The target is the nitrite reductase (NADH) small subunit from Actinomycetota, possibly a single domain of it.

Target sequence: MTAQVQARWTAVCRYDDLIPERGVAALVDGAAVAVFRTHDGQLYALSNLDPFSSASVLSRGIVGDRGGRPTVASPIYKQVFDLTTGICLDDPTVSVPTYPVRLVDGAVEVCSP

Starting minibinder sequence: SKILFNFMKNLMKKLNPEQRKIAKKYLVILYHVEDELIIRARKKGLTPIEVEKMSDKLEDFFRALMREFVKTGNALSDEEIKKLLKEMVEKLLQ

Co-folded model of the target and the binder:
């Protein structure tokens, strides 16, 4: 009998514990993930690793908006990443992984790869 | 954090170019130490909110070190600043 492999959702926090326009760091199956709640209540999850500094700090970044696109700017060298796609707006050849995120019964859940 | 970002922006105005290079290196060291704090705290089972509060406390301590740097003009070595930050991390994780 083979074990059934399914998408794994990890509860990382309560929705009401998230501060709008701020990120939190979570471990999702050993990976550091930055989870953001934007001012409109939407949720986003990116790898916490800033590829320009090699430091796991994106959860400490500055949330913003560029032409209706929600963004986060790294706190180190200030590169701006699109929260939806993970693409760096300052250098589109660079991106960070994004993660599915959902709200279930007040819990914020992030899907591991 | 936004508080640290604004603090560093204003701090840089008070520094000459050589001091700005030093302060930027300290900031990089802070965030690498903060990365260690985040990983260790989560492995110990702390919630994301608890980790955020600890990171804020580490950043408060860092800002105090930077105020002293501006006041005295005396630069700590990279090793000294890293040691102080890591000692604060150990205190936070107790």
């Amino acid at each position: 009998m083979t074990a059934q492999v399914q998408a794994r959702w990890t509860a990382v926090c309560r929705y009401d514990d998230l501060i709008p326009e701020r990120g939190v760091a979570a471990l999702v199956d050993g990976a550091a993930v930055a989870v953001f709640r934007t001012h409109d209540g939407q949720l986003y999850a990116l790898s916490n690793l800033d590829p320009f500094s090699s430091a796991s700090v994106l959860s400490r970044g500055i949330v913003g908006d560029r032409g209706g696109r929600p963004t986060v700017a790294s706190p180190i060298y200030k590169q701006v990443f699109d929260l939806t796609t993970g693409i760096c707006l300052d250098d589109p050849t660079v991106s960070v992984p994004t993660y599915p995120v959902r709200l279930v019964d007040g819990a914020v859940e992030v899907c591991s790869p | 954090s936004k508080i640290l970002f604004n603090f560093m922006k204003n701090l840089m105005k008070k520094l000459n170019p050589e001091q700005r290079k030093i302060a930027k290196k300290y900031l990089v060291i802070l965030y690498h130490v903060e990365d260690e704090l985040i990983i260790r705290a989560r492995k110990k089972g702390l919630t994301p909110i608890e980790v955020e509060k600890m990171s804020d406390k580490l950043e408060d301590f860092f800002r105090a070190l930077m105020r002293e740097f501006v006041k005295t003009g005396n630069a700590l070595s990279d090793e000294e600043i890293k040691k102080l930050l890591k000692e604060m991390v150990e205190k936070l994780l107790q």

All structures, and every judgement that an edit strengthens, weakens or preserves binding, are computed rather than measured.

## Mutant 1: L27W+I38F

Both edits enlarge side chains on binder helix 2, where L27 grazes target P75 and I38 grazes target A25. When L27W+I38F is introduced, the predicted complex is weaker. The mutant cannot be placed reliably, so crowding by either aromatic ring is only a possible cause. The starting sequence remains the working design.

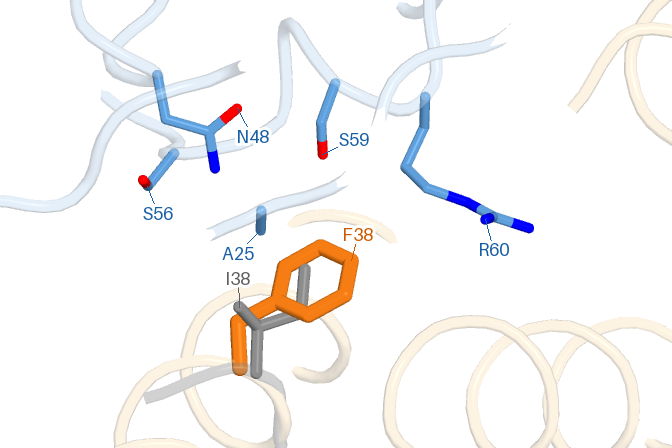
I38F, laid onto the earlier pose, with the old side chain in gray, the new in orange, and target A25, N48, S56, S59 and R60 in blue. These views use one predicted model apiece and draw its polar contacts as dashes; the description keeps to bonds found in a majority of the models.

## Mutant 2: S55Q

The binder is changed by S55Q, which lengthens a helix 3 residue in marginal contact with target R60. What follows for predicted binding is essentially no net effect. The pose is too uncertain to assign contacts to the glutamine, and the edit is not kept.

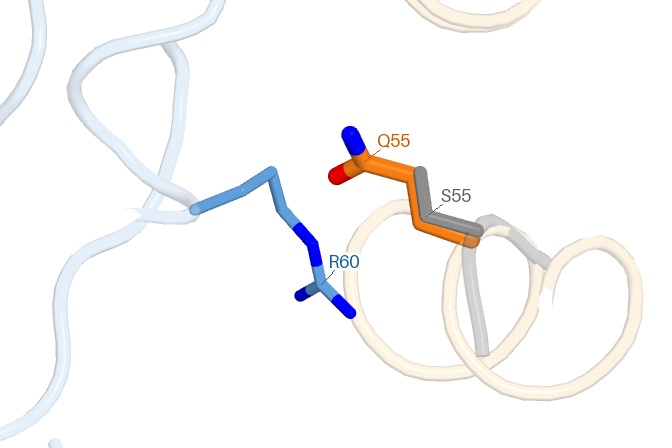
S55Q beside target R60.

## Mutant 3: L27F+I49R

Binder L27 lies just within reach of target P75, while I49, on helix 3, rests against target D17. Predicted binding strength for L27F+I49R seems lower than for the working design, which stands. No dependable pose emerges. Arginine might be expected to suit the nearby aspartate, but its effect cannot be separated from that of the phenylalanine.

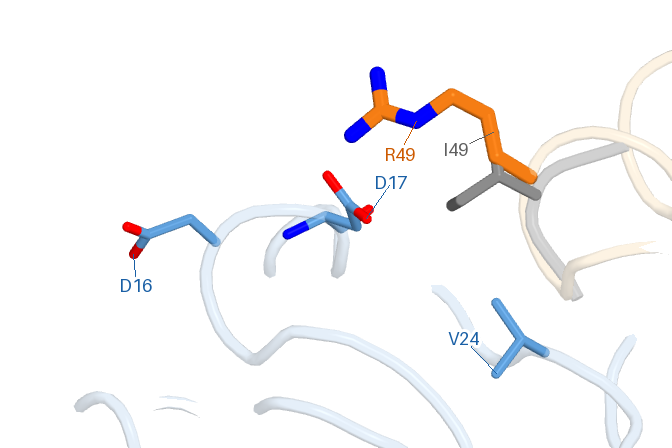
I49R, laid onto the earlier pose, with target D16, D17 and V24.

## Mutant 4: K43R+E59I

Binder K43, on helix 2, brushes target L27, and binder E59, on helix 3, forms a salt bridge with target R60. With K43R+E59I, binding drops in the model, and both edits are set aside. The new contacts are unresolved. Isoleucine cannot form a salt bridge, which is a plausible cost, although neither edit is tested alone.

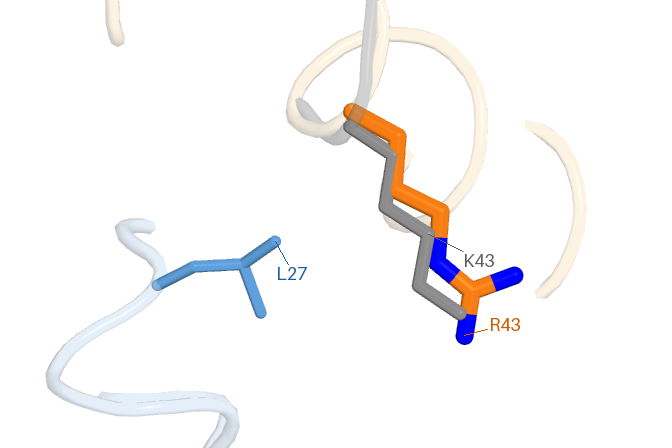
K43R, superposed on the earlier pose, beside target L27.

## Mutant 5: H32I+I49Y

The H32I+I49Y mutant replaces a helix 2 histidine lying against target A55 and the helix 3 isoleucine next to target D17. It is predicted to be the weaker binder and is discarded. Without a trustworthy pose, the cause stays open. Both mutants that replace binder I49 fare worse, but each carries a second edit.

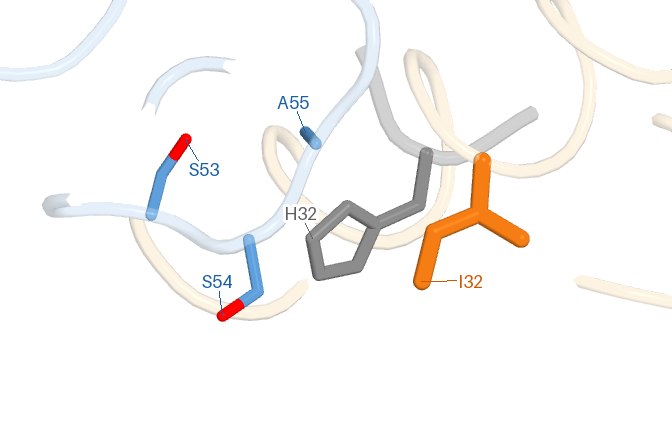
H32I with target S53, S54 and A55.

## Mutant 6: D35S

Binder D35, on helix 2, sits against S56 in a target loop. When D35S is introduced, the predicted complex is far tighter, and this mutant becomes the working design.

The serine contacts target A55 and S56 and hydrogen bonds to the S56 backbone. Elsewhere, binder I39, P48 and E52 gain contacts with target S56, A26 and V24, respectively, while binder H32 leaves target A55. A small, neutral hydroxyl probably fits this loop better than a carboxylate, which is costly to strip of water, and may let both helices settle closer.

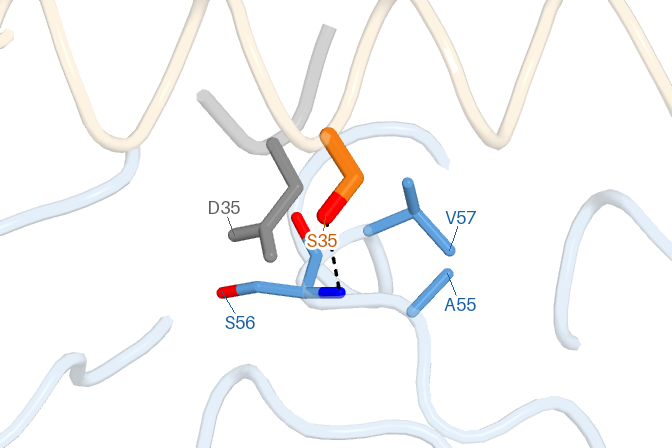
D35S with target A55, S56 and V57.

## Mutant 7: K2L

The binder is changed by K2L, at a helix 1 position that now only skims target I62. The computed result is no appreciable change in binding. Leucine makes equally little contact with that residue, so its hydrophobic surface probably goes unused. Lysine is retained.

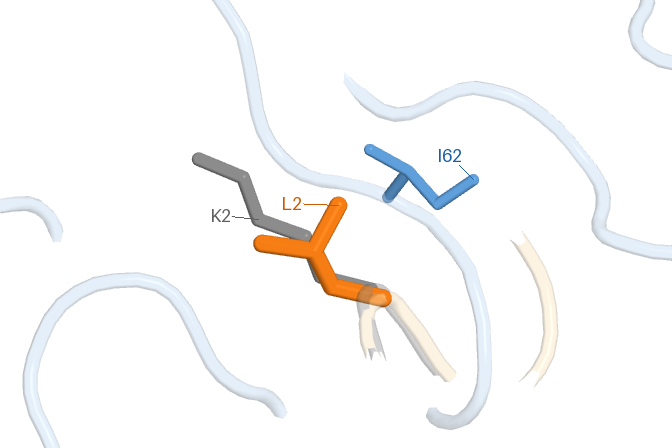
K2L near target I62.

## Mutant 8: E34I+E59R

Binder E34 and E59 reach from helices 2 and 3 to form salt bridges with target R60. Predicted binding strength for E34I+E59R is far lower than for the working design, so both glutamates stay. The mutant has no well-defined placement. Removing these acids while adding a positive charge near the target arginine likely spoils the charge match, though each edit's share is unknown.

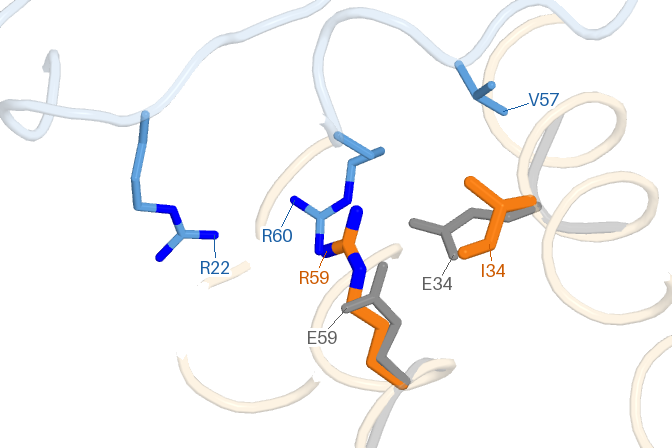
E34I+E59R, laid onto the earlier pose, with target R22, V57 and R60.

## Mutant 9: F5H+E52D

Binder F5, on helix 1, lies against target I62 and K78. Binder E52, on helix 3, forms salt bridges with target R22 and R60 and touches target V24. With F5H+E52D, modelled binding rises, and both edits enter the working design.

Both new residues keep their predecessors' partners, and binder V28 gains contact with target Y77. The shorter acid may fit better between the arginines, or histidine may suit a partly polar site. The contacts do not establish which edit is responsible.

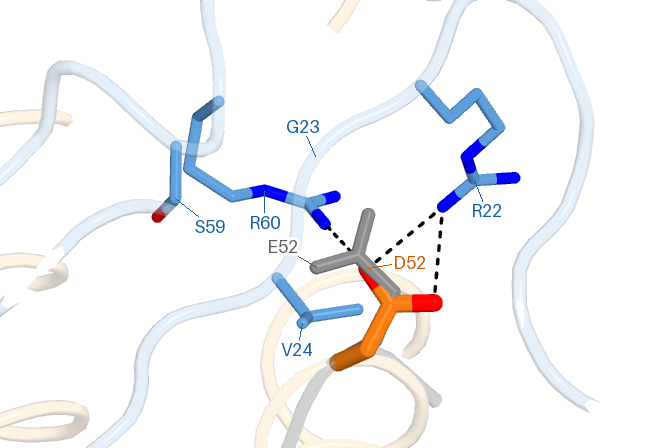
E52D with target R22, G23, V24, S59 and R60.

## Mutant 10: E34D

The E34D mutant shortens the helix 2 acid that pairs with target R60. It is predicted to be the weaker binder, and glutamate is kept. Aspartate still makes the salt bridge, so the contacts alone do not explain the decline. The longer side chain may reach the arginine with better geometry.

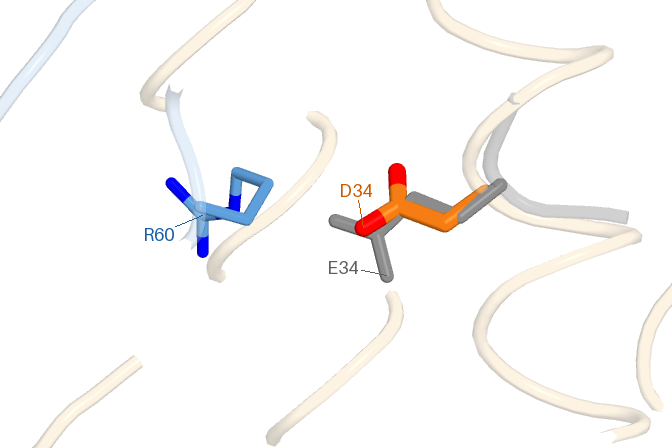
E34D beside target R60.

## Mutant 11: V28M

Binder V28, on helix 2, touches target loop residue Y77. When V28M is introduced, the modelled complex is weaker, so valine stays. Methionine contacts target I76 as well as Y77, which offers no evident reason for the loss. Confining a longer, flexible side chain may cost more than the added packing returns.

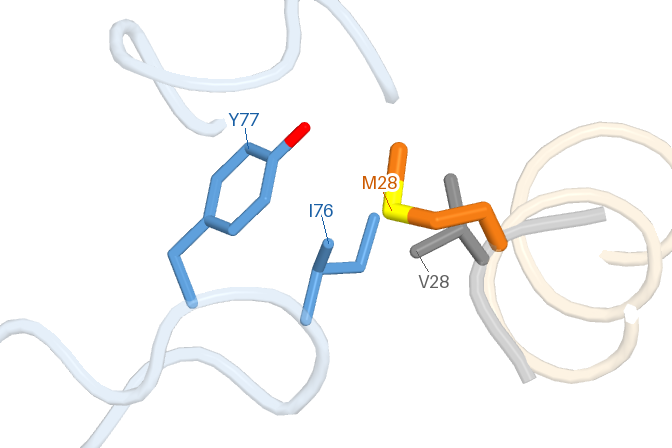
V28M with target I76 and Y77.

## Mutant 12: S35M

The binder is changed by S35M, replacing the serine that touches target A55 and S56 and bonds to the S56 backbone. What follows is a large impairment of predicted binding, and serine is retained.

Methionine touches the same residues but lacks the hydrogen bond. Binder H32 also loses a hydrogen bond to the target S53 backbone, and binder V28 and Y31 part from target Y77 and V57, respectively. The extra bulk probably displaces helix 2. Together with the aspartate result, this suggests a site suited to a small, uncharged, polar residue.

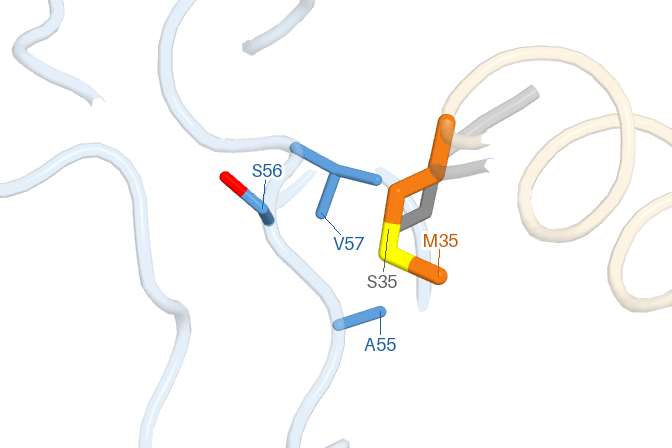
S35M with target A55, S56 and V57.

## Mutant 13: S55E

Binder S55 now rests against target R60. Computed binding strength for S55E is lower than for the working design, which is unchanged. The glutamate adds a salt bridge to that arginine, but binder V28 and I39 lose contact with target Y77 and S56, respectively. Since glutamine was tolerated in the starting design, charge may matter more than length: several binder acids already surround the arginine, and another could repel them.

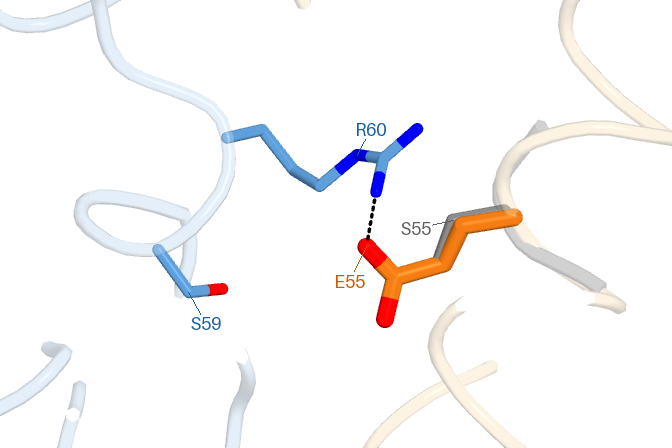
S55E with target S59 and R60.

## Mutant 14: Y31V+S55W

Binder Y31, on helix 2, spans target V57, P75 and I76, while binder S55 adjoins target R60. With Y31V+S55W, binding drops sharply in the model, and neither edit is kept.

Valine retains target V57 and I76 but misses P75, and tryptophan lies against target A25 and R60. Binder I38 gains contact with target A25, but binder E34 loses its salt bridge to target R60, and binder V28 and I39 separate from target Y77 and S56. Lost aromatic packing and crowding around the arginine could both contribute.

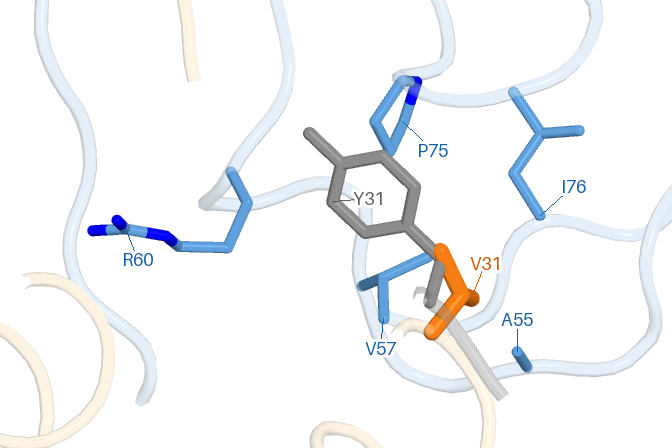
Y31V with target A55, V57, R60, P75 and I76.

## Mutant 15: R42L

The R42L mutant replaces a helix 2 arginine lying across target strand residues A26, L27 and A32. It is predicted to be the stronger binder and becomes the working design. Leucine keeps target A26 and L27 and exchanges A32 for A25. These side chains are all nonpolar, so leucine probably covers them without the cost of partly burying a charge.

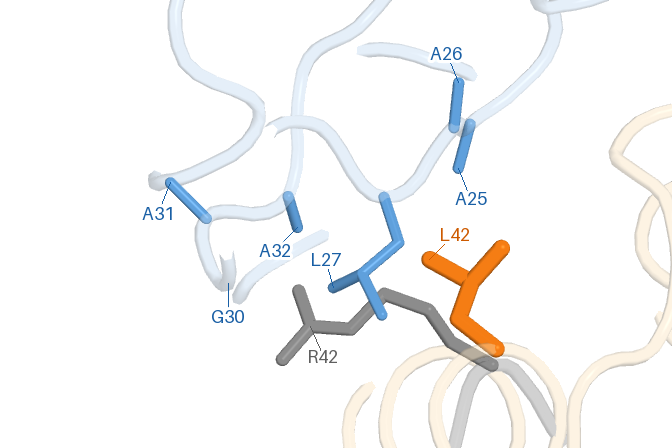
R42L with target A25, A26, L27, G30, A31 and A32.

## Mutant 16: K2G

In the working design, binder K2 leans on target I62. When K2G is introduced, the predicted complex is about as tight as before, and the edit is not adopted. Glycine makes no stable target contact, and binder H5 loses target K78 while binder V28 gains target I76. As with leucine, the result suggests that this side chain contributes little.

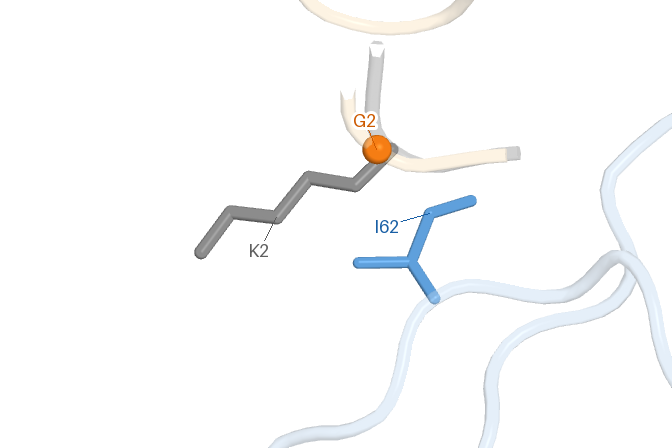
K2G near target I62.

## The final design and the target's preferences

The best design overall is mutant 15, which carries F5H+D35S+R42L+E52D. It has a confidently modelled interface and is predicted to bind far better than the starting design.

Final sequence: SKILHNFMKNLMKKLNPEQRKIAKKYLVILYHVESELIIRALKKGLTPIEVDKMSDKLEDFFRALMREFVKTGNALSDEEIKKLLKEMVEKLLQ

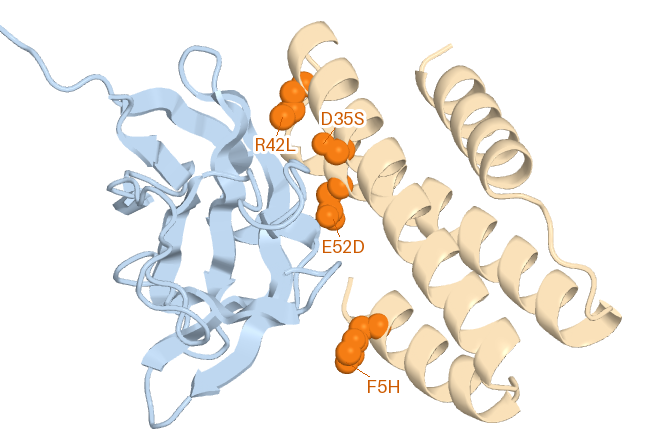
The final complex, with the target in pale blue, the binder in pale orange, and side chains that differ from the start as orange spheres.

The predictions favor a helix 2 that fits closely against the target's loops and strands. The clearest preference is for serine at binder position 35, where it bonds to the target S56 backbone and far outperforms aspartate and methionine. Leucine is preferred to arginine at binder position 42, over target A25, A26 and L27. Compact valine is preferred to methionine at position 28. Binder Y31 covers target V57, P75 and I76, although its importance is not tested in isolation.

They also favor an acidic surface around the target's arginines, with binder D52 and D56 pairing with target R22 and R60, and binder E34 and E59 with R60. Position 34 does better with glutamate than aspartate, whereas H5 and D52 are supported only as a pair. Binder position 2 tolerates very different side chains. The predictions argue against removing the acids at 34 and 59 together, adding another at 55, or placing bulk or negative charge at 35.